# Mutations at the interface between a nanobody and a Halomonadaceae esterase

The target was an esterase from Halomonadaceae: MNDHANAVDNVLYLHGFNSHPGSAKAELTRRACEQARPRPRFIAPALSHHPGPAWQTAQEVMSTLTGRTMVIGSSMGGFLAMGLARTHDVASVVLINPAVDPLKIALERMGAEIEHVETGEMFVIDESFADALREQQAEVVNAERFLVLLGSEDEILDYRQALEMLEGSRFVINEGDDHGLSRYPELLSTVLAHGGLTLPEDFNPVP

The starting binder was a nanobody (VHH) of 113 residues: EVQLVESGGGVVQPGGSLRLSCVASRITGNLEIMAWYRQTPGNQRDWLATILIDGDTAYADSVKGRFTVSRDNAKNTVYLQMNSLRPEDTALYYCRDSSGDYWGQGTLVTVSS

This is the structural model for those sequences.
């Protein structure tokens, strides 16, 4: 029987906090999906900096997708991907330096003013931000579906928290890499294979 | 970047129908994910429906079976057909490009006798 019977039909990419769907990792993933065999639908919504609307958007888009879906989430997008895996029929999950406990970070940064990289608009980490994270926080289930990519020198998120909270997942620890996960291009074949997809050997990760 | 303009709002009696339009212009990206929301004064915008560029859709439970989202990609236009309207459907209706997080200015729908 053909090996593509388990291939995902969709790849949903969820970008991180203060990022956008045109970010380097998102665009590289899109290009990889465009050349993948079989070729999935790739979709990457713009997510609010605020976790309430961000979670709502992730759910809305996920609800439109028919067939099997692999969700890929970076940082805060990883937190949202974990939420989708709990509440929706998600075939597989890839987490890139995921924010497994973003409430703790938000409480430590309460009152911080942050400039949005795309729009220049200022926003504040406040109680509504923390309340949304409390509502969305839940135990991890079905971790065996997860591929977790970590940088051991992640300067933003302690990768060992992900090791603890996502026990049972498949981990790829990139020794020496940071929150940006600069070795992500080398991992694209592994990422796609987690969704039953094949990346051609001649794929060029350089734009 | 995209500019979105909604139209088709108005006053209708309960049980009536309206069709809203959202025309996209100044398009520098794609319109892969388009959505409709509504808002009453003092409240957050409520999601109603989403439509992908290939036609797949999803609806909020509150409007499922009464509202239908559709699109004409040649015209860069998204529609919301609203049937069996109720007074609680009275709101300002917004179109959104969820790929780039752009919003229209809204069109008012009033359902009253």
């Amino acid at each position: 029987m053909n090996d593509h019977a388990n291939a995902v039909d969709n790849v949903l990419y969820l970008h991180g906090f203060n990022s956008h769907p045109g970010s380097a990792k998102a665009e590289l993933t899109r290009r990889a999906c465009e050349q993948a065999r079989p070729r999935p639908r790739f979709i990457a919504p713009a997510l609010s900096h605020h976790p309430g609307p961000a979670w709502q958007t992730a759910q809305e888009v996920m609800s439109t997708l028919t067939g099997r879906t692999m969700v890929i989430g970076s940082s805060m997008g990883g937190f949202l991907a974990m939420g989708l895996a709990r509440t929706h029929d998600v075939a597989s999950v890839v987490l890139i330096n995921p924010a497994v406990d973003p409430l703790k970070i938000a409480l430590e940064r309460m009152g911080a003013e942050i400039e949005h990289v795309e729009t220049g608009e200022m926003f504040v980490i406040d109680e509504s931000f923390a309340d949304a994270l409390r509502e969305q926080q839940a135990e991890v289930v079905n971790a065996e579906r997860f591929l977790v990519l970590l940088g051991s020198e992640d300067e933003i998120l302690d990768y060992r928290q992900a090791l603890e909270m996502l026990e049972g997942s498949r981990f790829v620890i990139n020794e020496g890499d940071d929150h940006g996960l600069s070795r992500y291009p080398e991992l694209l074949s592994t990422v796609l294979a987690h969704g039953g997809l094949t990346l051609p050997e001649d794929f060029n990760p350089v734009p | 970047e995209v500019q979105l303009v909604e139209s088709g709002g108005g006053v209708v009696q309960p049980g009536g129908s309206l069709r809203l339009s959202c025309v996209a212009s100044r398009i520098t990206g794609n319109l892969e994910i388009m959505a409709w929301y509504r808002q009453t004064p003092g409240n957050q915008r409520d999601w109603l429906a989403t439509i992908l560029i290939d036609g797949d859709t999803a609806y909020a439970d509150s409007v499922k079976g009464r509202f239908t989202v559709s699109r004409d990609n040649a015209k860069n236009t998204v529609y919301l057909q609203m049937n069996s309207l109720r007074p609680e459907d009275t709101a300002l209706y917004y179109c959104r490009d969820s790929s780039g997080d752009y919003w229209g200015q809204g069109t008012l729908v009033t359902v009253s006798s």

Residues are numbered sequentially along each chain, without an antibody numbering scheme. The site centred on a target helix carrying T57, E60, V61, S63 and T64, beside strand residues R41 and I43 and loop residues P45 and A46. Initially, binder Y37, W47, T50, A58 and R96 met the helix, while I33 and L52 lay between helix and strand. Binder D54 and D56 formed salt bridges with target R41, and binder E32 with target R30.

All structures and changes in binding came from prediction, not experiment. Each candidate was made from, and compared with, the working design, meaning the best design up to that point.

## S98M

S98M, in CDR3, was predicted to be advantageous and entered the working design. Methionine kept the serine's backbone-to-backbone hydrogen bond with target A46 and added packing against target T57 and V61. The longer, nonpolar side chain probably helped by covering helix surface that serine left open in this pose.

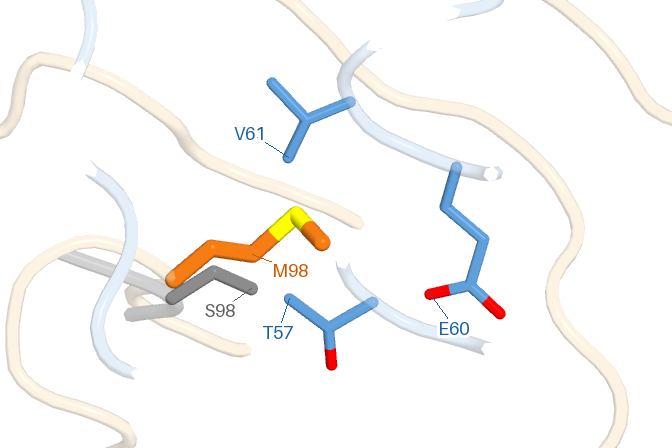
S98M beside target T57, E60 and V61, with the old side chain in gray, the new one in orange and target residues in blue. These views use one predicted model apiece and draw its polar contacts as dashes; the description keeps to bonds found in a majority of the models.

## L52R, D54S, R96L and D101F

Combining L52R and D54S in CDR2 with R96L and D101F in CDR3 gave a large predicted loss, and the set was dropped. The candidate could not be placed reliably on the target. Previously, binder L52 had rested against target R41 and T64, D54 had paired with R41, R96 had hydrogen-bonded to target T57, and D101 had grazed target A46. Removing an acid and adding an arginine near R41 may have caused repulsion, although no mutation was isolated here.

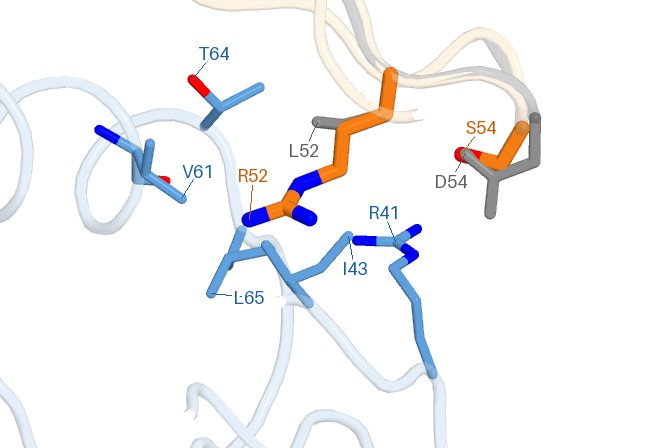
L52R and D54S, laid onto the earlier pose near target R41, I43 and T64.

## I33E, D56L, T57N and D101E

I33E in CDR1, D56L and T57N in CDR2, and D101E in CDR3 were together predicted to be severely damaging and were not kept. No dependable binding orientation emerged. I33E put a charge where isoleucine had met the nonpolar target residues I43, P45 and V61, while D56L removed the acid that bonded to target R41 and T66. Either could have been costly, whereas binder T57 and D101 had made only marginal contact.

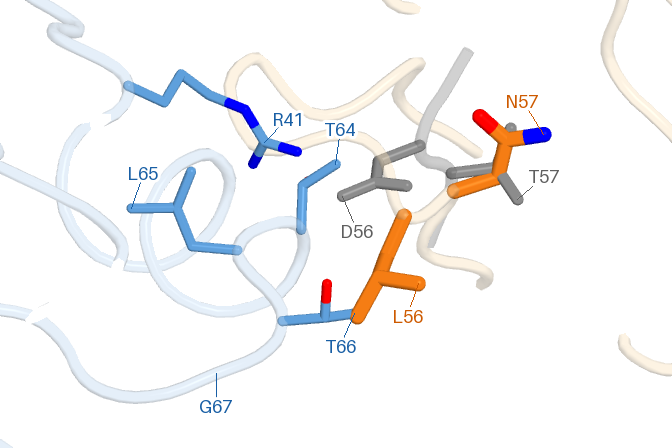
D56L and T57N, superimposed on the earlier pose beside target R41, T64 and T66.

## A58G

A58G, in CDR2, produced a predicted gain and joined S98M in the working design. Alanine had pressed against target S63 and T64, whereas glycine only brushed T64, and binder M98 lost its packing with target T57. Reduced contact does not itself explain a gain. Removing the methyl group may have let the binder settle more comfortably against the helix.

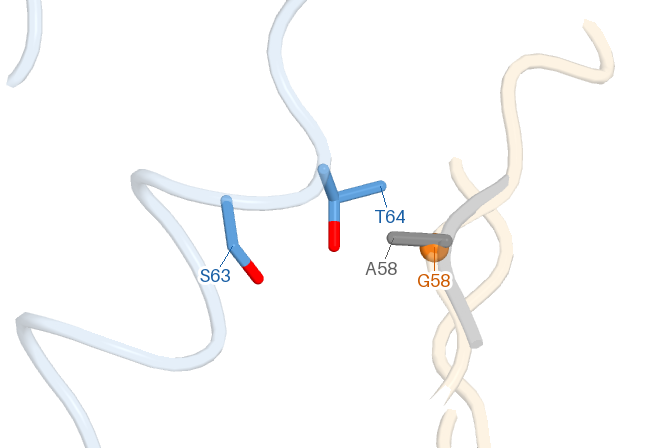
A58G opposite target S63 and T64.

## G58D

G58D was predicted to be strongly damaging, so glycine stayed. Aspartate lay against target S63 and T64 and hydrogen-bonded to S63, and binder I33 gained contact with target V61. The cost of crowding a charged group against the helix and stripping away its water may have outweighed these additions.

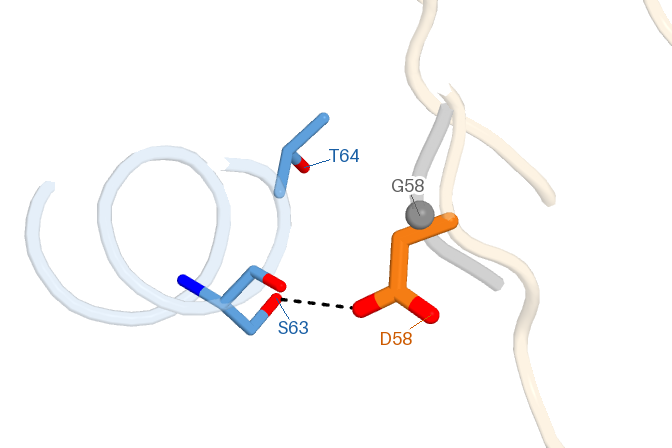
G58D with target S63 and T64.

## T28I, T57A, M98S and G100H

T28I in CDR1, T57A in CDR2, and M98S and G100H in CDR3 were jointly predicted to be advantageous, and all were carried forward. The pose shifted. In place of methionine's contacts with target A46 and V61, the restored S98 made a backbone hydrogen bond to target T57 and a hydrogen bond to E60. Binder I28 and H100 had no persistent target contact, and A57 only skimmed the helix.

Elsewhere, binder T50 gained a hydrogen bond to target E60, W47 reached target S63, and I33 gained target V61 while leaving I43. Binder L52 lost its contact with target R41, and D56 its bond to target T66. Closer engagement of the helix may explain the gain, but no single mutation can be credited.

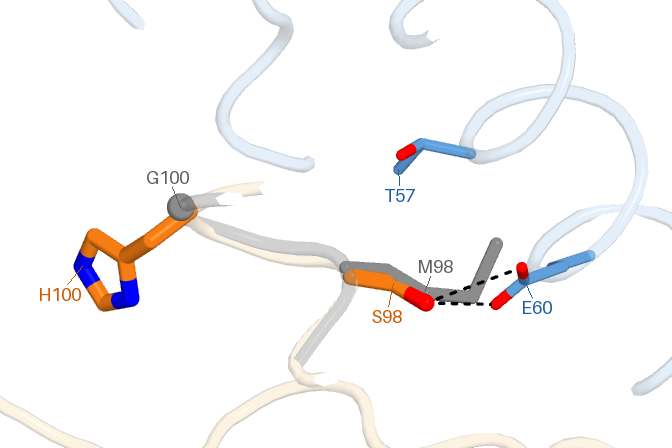
M98S and G100H near target T57 and E60, with the old binder laid onto the new pose.

## L52I, I53S, A57T and G58A

The CDR2 mutations L52I, I53S, A57T and G58A brought a predicted loss and were set aside. Binder I52 still met target T64, S53 had no lasting contact, and binder T57 remained peripheral. A58 again pressed on target S63 and T64, while binder W47 lost S63. This agreed with the earlier preference for glycine at 58, though the other mutations may have contributed.

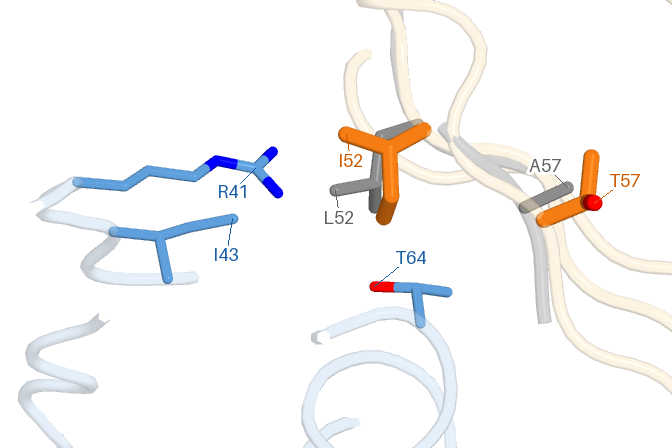
L52I and A57T with target R41, I43 and T64.

## D54V, G58K, S98Y and S99D

A large predicted loss followed D54V and G58K in CDR2 with S98Y and S99D in CDR3, leaving the working design unchanged. The modelled complex was too uncertain to assign contacts. The set removed a salt-bridge partner of target R41, put a long lysine facing the helix, replaced the serine bonded to target T57 and E60, and added an acid near target A46. These effects could not be separated.

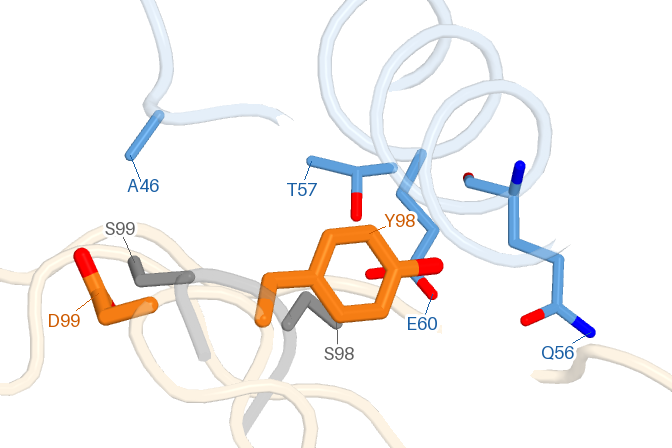
S98Y and S99D, placed on the earlier pose near target A46, T57 and E60.

## S98Y

S98Y alone was predicted to be highly damaging and was rejected. Tyrosine still hydrogen-bonded to target E60 and lay against T57 and V61, but its backbone bond moved from target T57 to A46. Earlier contacts with target R41, I43 and T66 returned. Meanwhile, binder Y37 lost its packing with target E60, T50 its bond to E60, and W47 its contact with target S63. Unlike flexible methionine in the earlier pose, the rigid ring may have been accommodated at the expense of the hold on the helix.

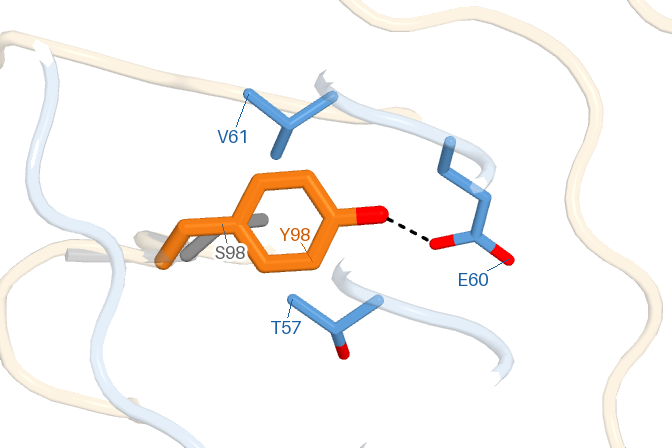
S98Y beside target T57, E60 and V61, with the old binder overlaid on the new pose.

## S98T

The conservative mutation S98T gave a predicted loss and was not retained. Threonine bonded to the backbone of target A46 instead of to T57 and E60. Contacts with target R30, R41 and I43 returned, but binder T50 parted from target E60, and W47 from S63. An added methyl group was apparently enough to disfavor the arrangement that serine allowed.

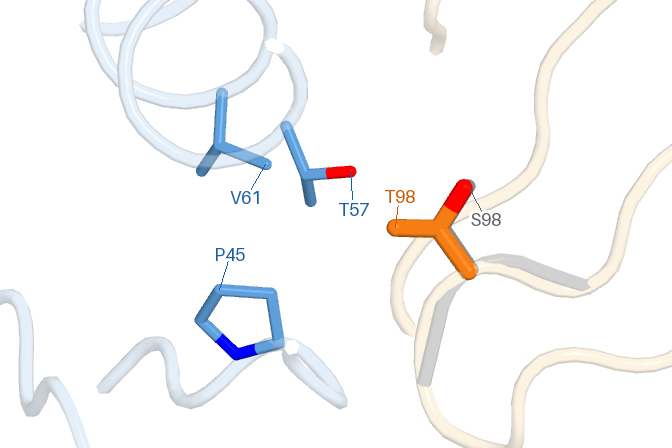
S98T near target P45, T57 and V61, with the old binder fitted onto the new pose.

## L52I

On its own, L52I in CDR2 caused a large predicted loss, so leucine remained. Leucine had contacted target T64, while isoleucine also reached R41 and L65 in a shifted pose. Contacts with target R30 and I43 reappeared, but binder T50 lost target E60 and W47 lost S63. Branching nearer the backbone may fit this spot poorly. The contacts do not clearly explain why the earlier combination containing L52I suffered less.

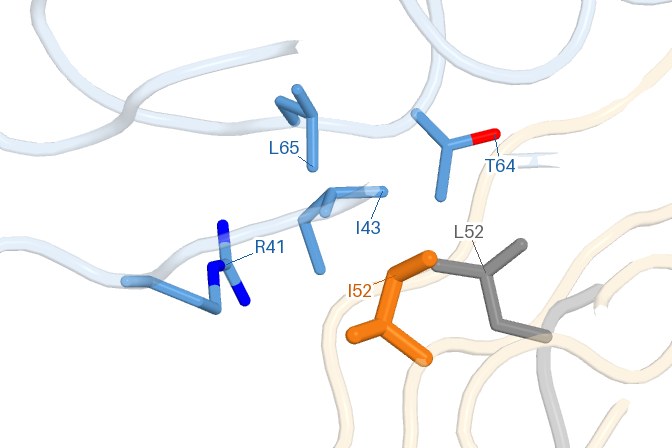
L52I among target R41, I43, T64 and L65.

## R96Y

R96Y, in CDR3, was predicted to be severely damaging and was discarded. No trustworthy pose was obtained. Arginine had hydrogen-bonded to target T57 and the backbone of P53, and formed a salt bridge with E60. Tyrosine lacks both the positive charge and the spread of hydrogen-bond donors, which probably accounts for the loss.

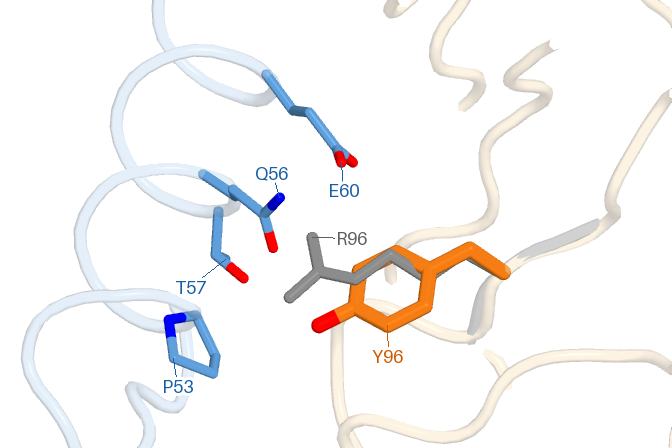
R96Y, laid onto the earlier pose beside target P53, Q56, T57 and E60.

## R96A

R96A also gave a large predicted loss, and arginine was kept. Alanine made no stable contact with the target, and the binder shifted so that S98 and S99 bonded to the backbone of target A46. Binder S98 lost its bond to target E60, and D101 its contact with target P53. Since both a small and a bulky replacement fared badly, arginine's polar interactions appeared to be what mattered.

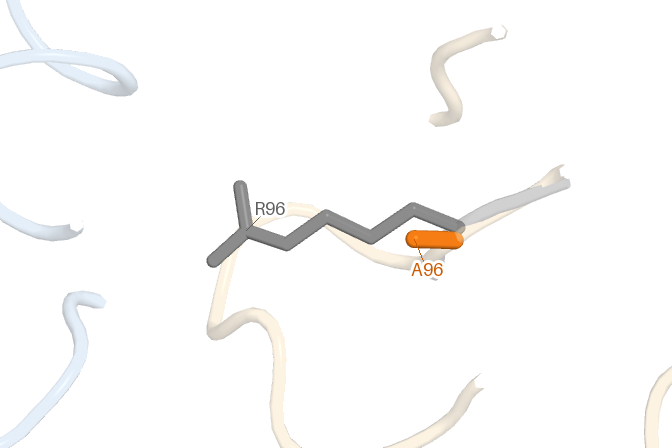
R96A with the old binder laid onto the new pose and no target residue near enough to be drawn.

## G58Y

In CDR2, G58Y was predicted to be strongly damaging and was not adopted. The candidate had no well-defined position on the target. Glycine had sat just within reach of target S63 and T64, so an aromatic ring probably had no room there.

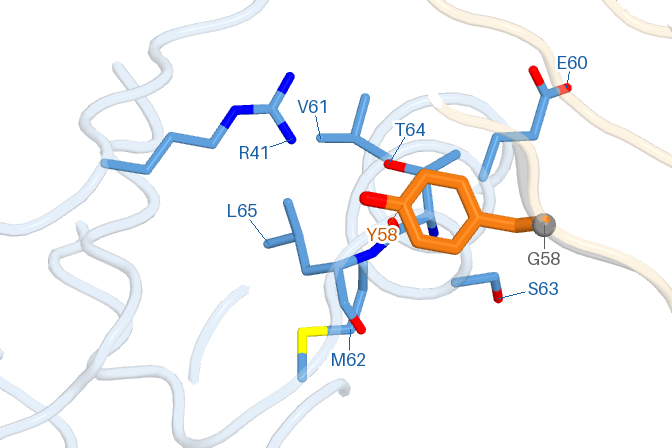
G58Y, superimposed on the earlier pose by target E60, S63 and T64.

## I33Y

I33Y, in CDR1, led to a large predicted loss, and isoleucine stayed. Tyrosine preserved the contacts with target P45 and V61 and added I43, but binder T50 lost its hydrogen bond to target E60. This nonpolar patch may suit a compact aliphatic side chain better than a larger ring bearing a hydroxyl.

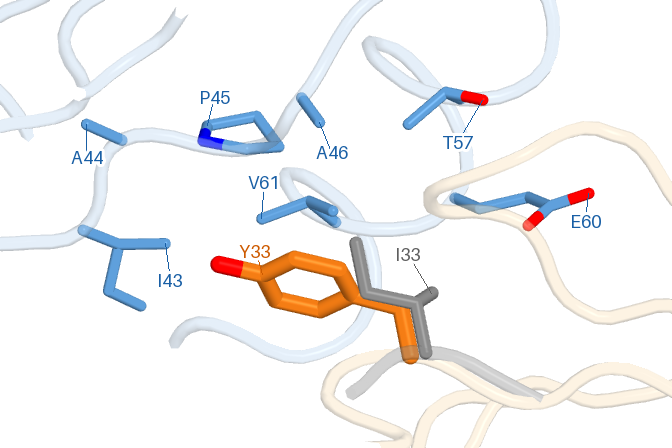
I33Y with target I43, P45, E60 and V61.

## S98Q

S98Q, in CDR3, was predicted to be damaging and was left out. Glutamine kept a hydrogen bond to target E60, but its backbone bonded to A46 instead of T57. The binder regained contacts with target I43 and R41, while T50 lost target E60 and W47 lost S63. As with tyrosine and threonine, a larger residue in this design seemed to exchange helix contacts for less valuable ones on the strand and loop.

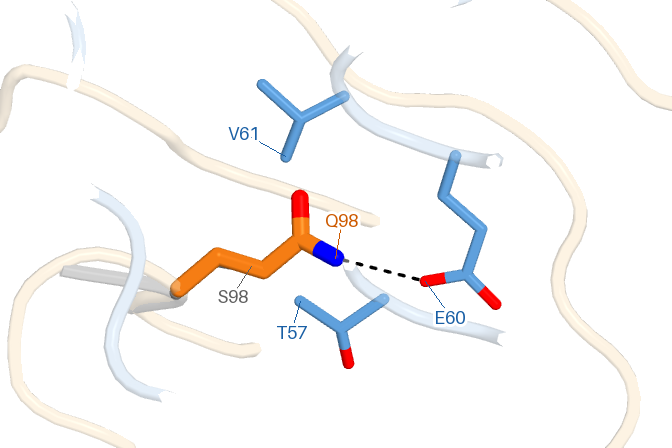
S98Q near target T57, E60 and V61, with the old binder placed on the new pose.

## L52A

Shortening the CDR2 leucine with L52A produced a large predicted loss, and the working design stood. No reliable complex was modelled. Alanine probably could not fill the space that leucine occupied against target T64. Together with L52I, this suggested that both size and shape mattered here.

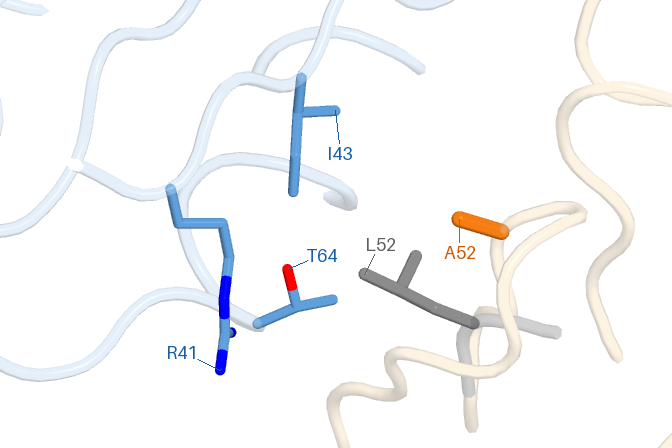
L52A, overlaid on the earlier pose with target R41, I43 and T64.

## G58S

G58S was predicted to be highly damaging, so glycine was retained. Serine sat against target S63 and T64 and hydrogen-bonded to T64. The pose shifted, restoring contacts with target I43, A46 and T66, but binder Y37 lost its packing with target E60, T50 its bond to E60, and W47 its contact with S63. Even a small side chain here seemed to disturb the fit along the helix.

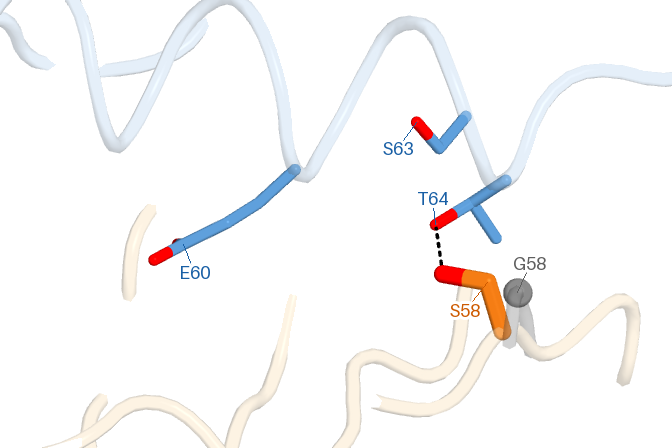
G58S beside target E60, S63 and T64.

## The final design

The best design overall had this sequence: EVQLVESGGGVVQPGGSLRLSCVASRIIGNLEIMAWYRQTPGNQRDWLATILIDGDAGYADSVKGRFTVSRDNAKNTVYLQMNSLRPEDTALYYCRDSSHDYWGQGTLVTVSS

It differed from the start by T28I, T57A, A58G and G100H, with position 98 returned to serine. It represented a large predicted gain over the starting design, and its interface was modelled with confidence. Of the retained mutations, only A58G had been tested alone.

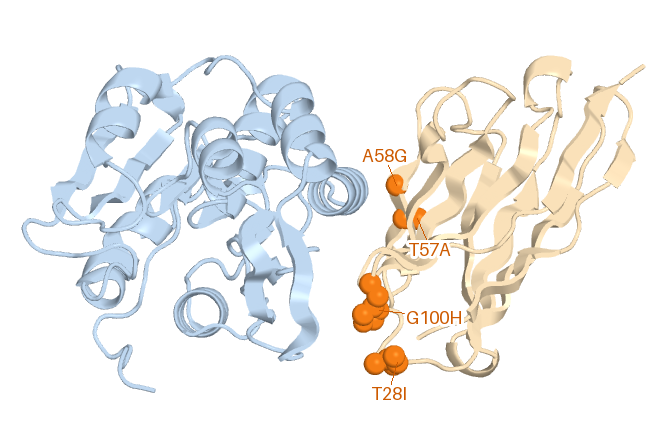
The final complex, with the target in pale blue, the binder in pale orange and side chains that differ from the start as orange spheres.

## What this target wants from a binder

The predictions favored a close fit to the target helix, organized around E60. Binder R96 supplied the complementary charge and also bonded to target P53 and T57, while binder Y37, T50 and S98 hydrogen-bonded to E60 and W47 covered E60 and S63. Serine was preferred at 98 in the final arrangement over threonine, glutamine and tyrosine, although methionine had helped in the starting one.

Around this core, the predictions favored glycine at binder position 58 opposite target S63 and T64, leucine at 52 against T64, and isoleucine at 33 against P45 and V61. Binder D54 and D56 paired with target R41, so acids appear suitable there, though they were replaced only in combinations.

The predictions argued against removing R96, adding a side chain at 58, shortening or reshaping L52, and placing tyrosine at 33 or 98. Added contacts often accompanied a predicted loss, particularly when they came at the expense of the network around target E60.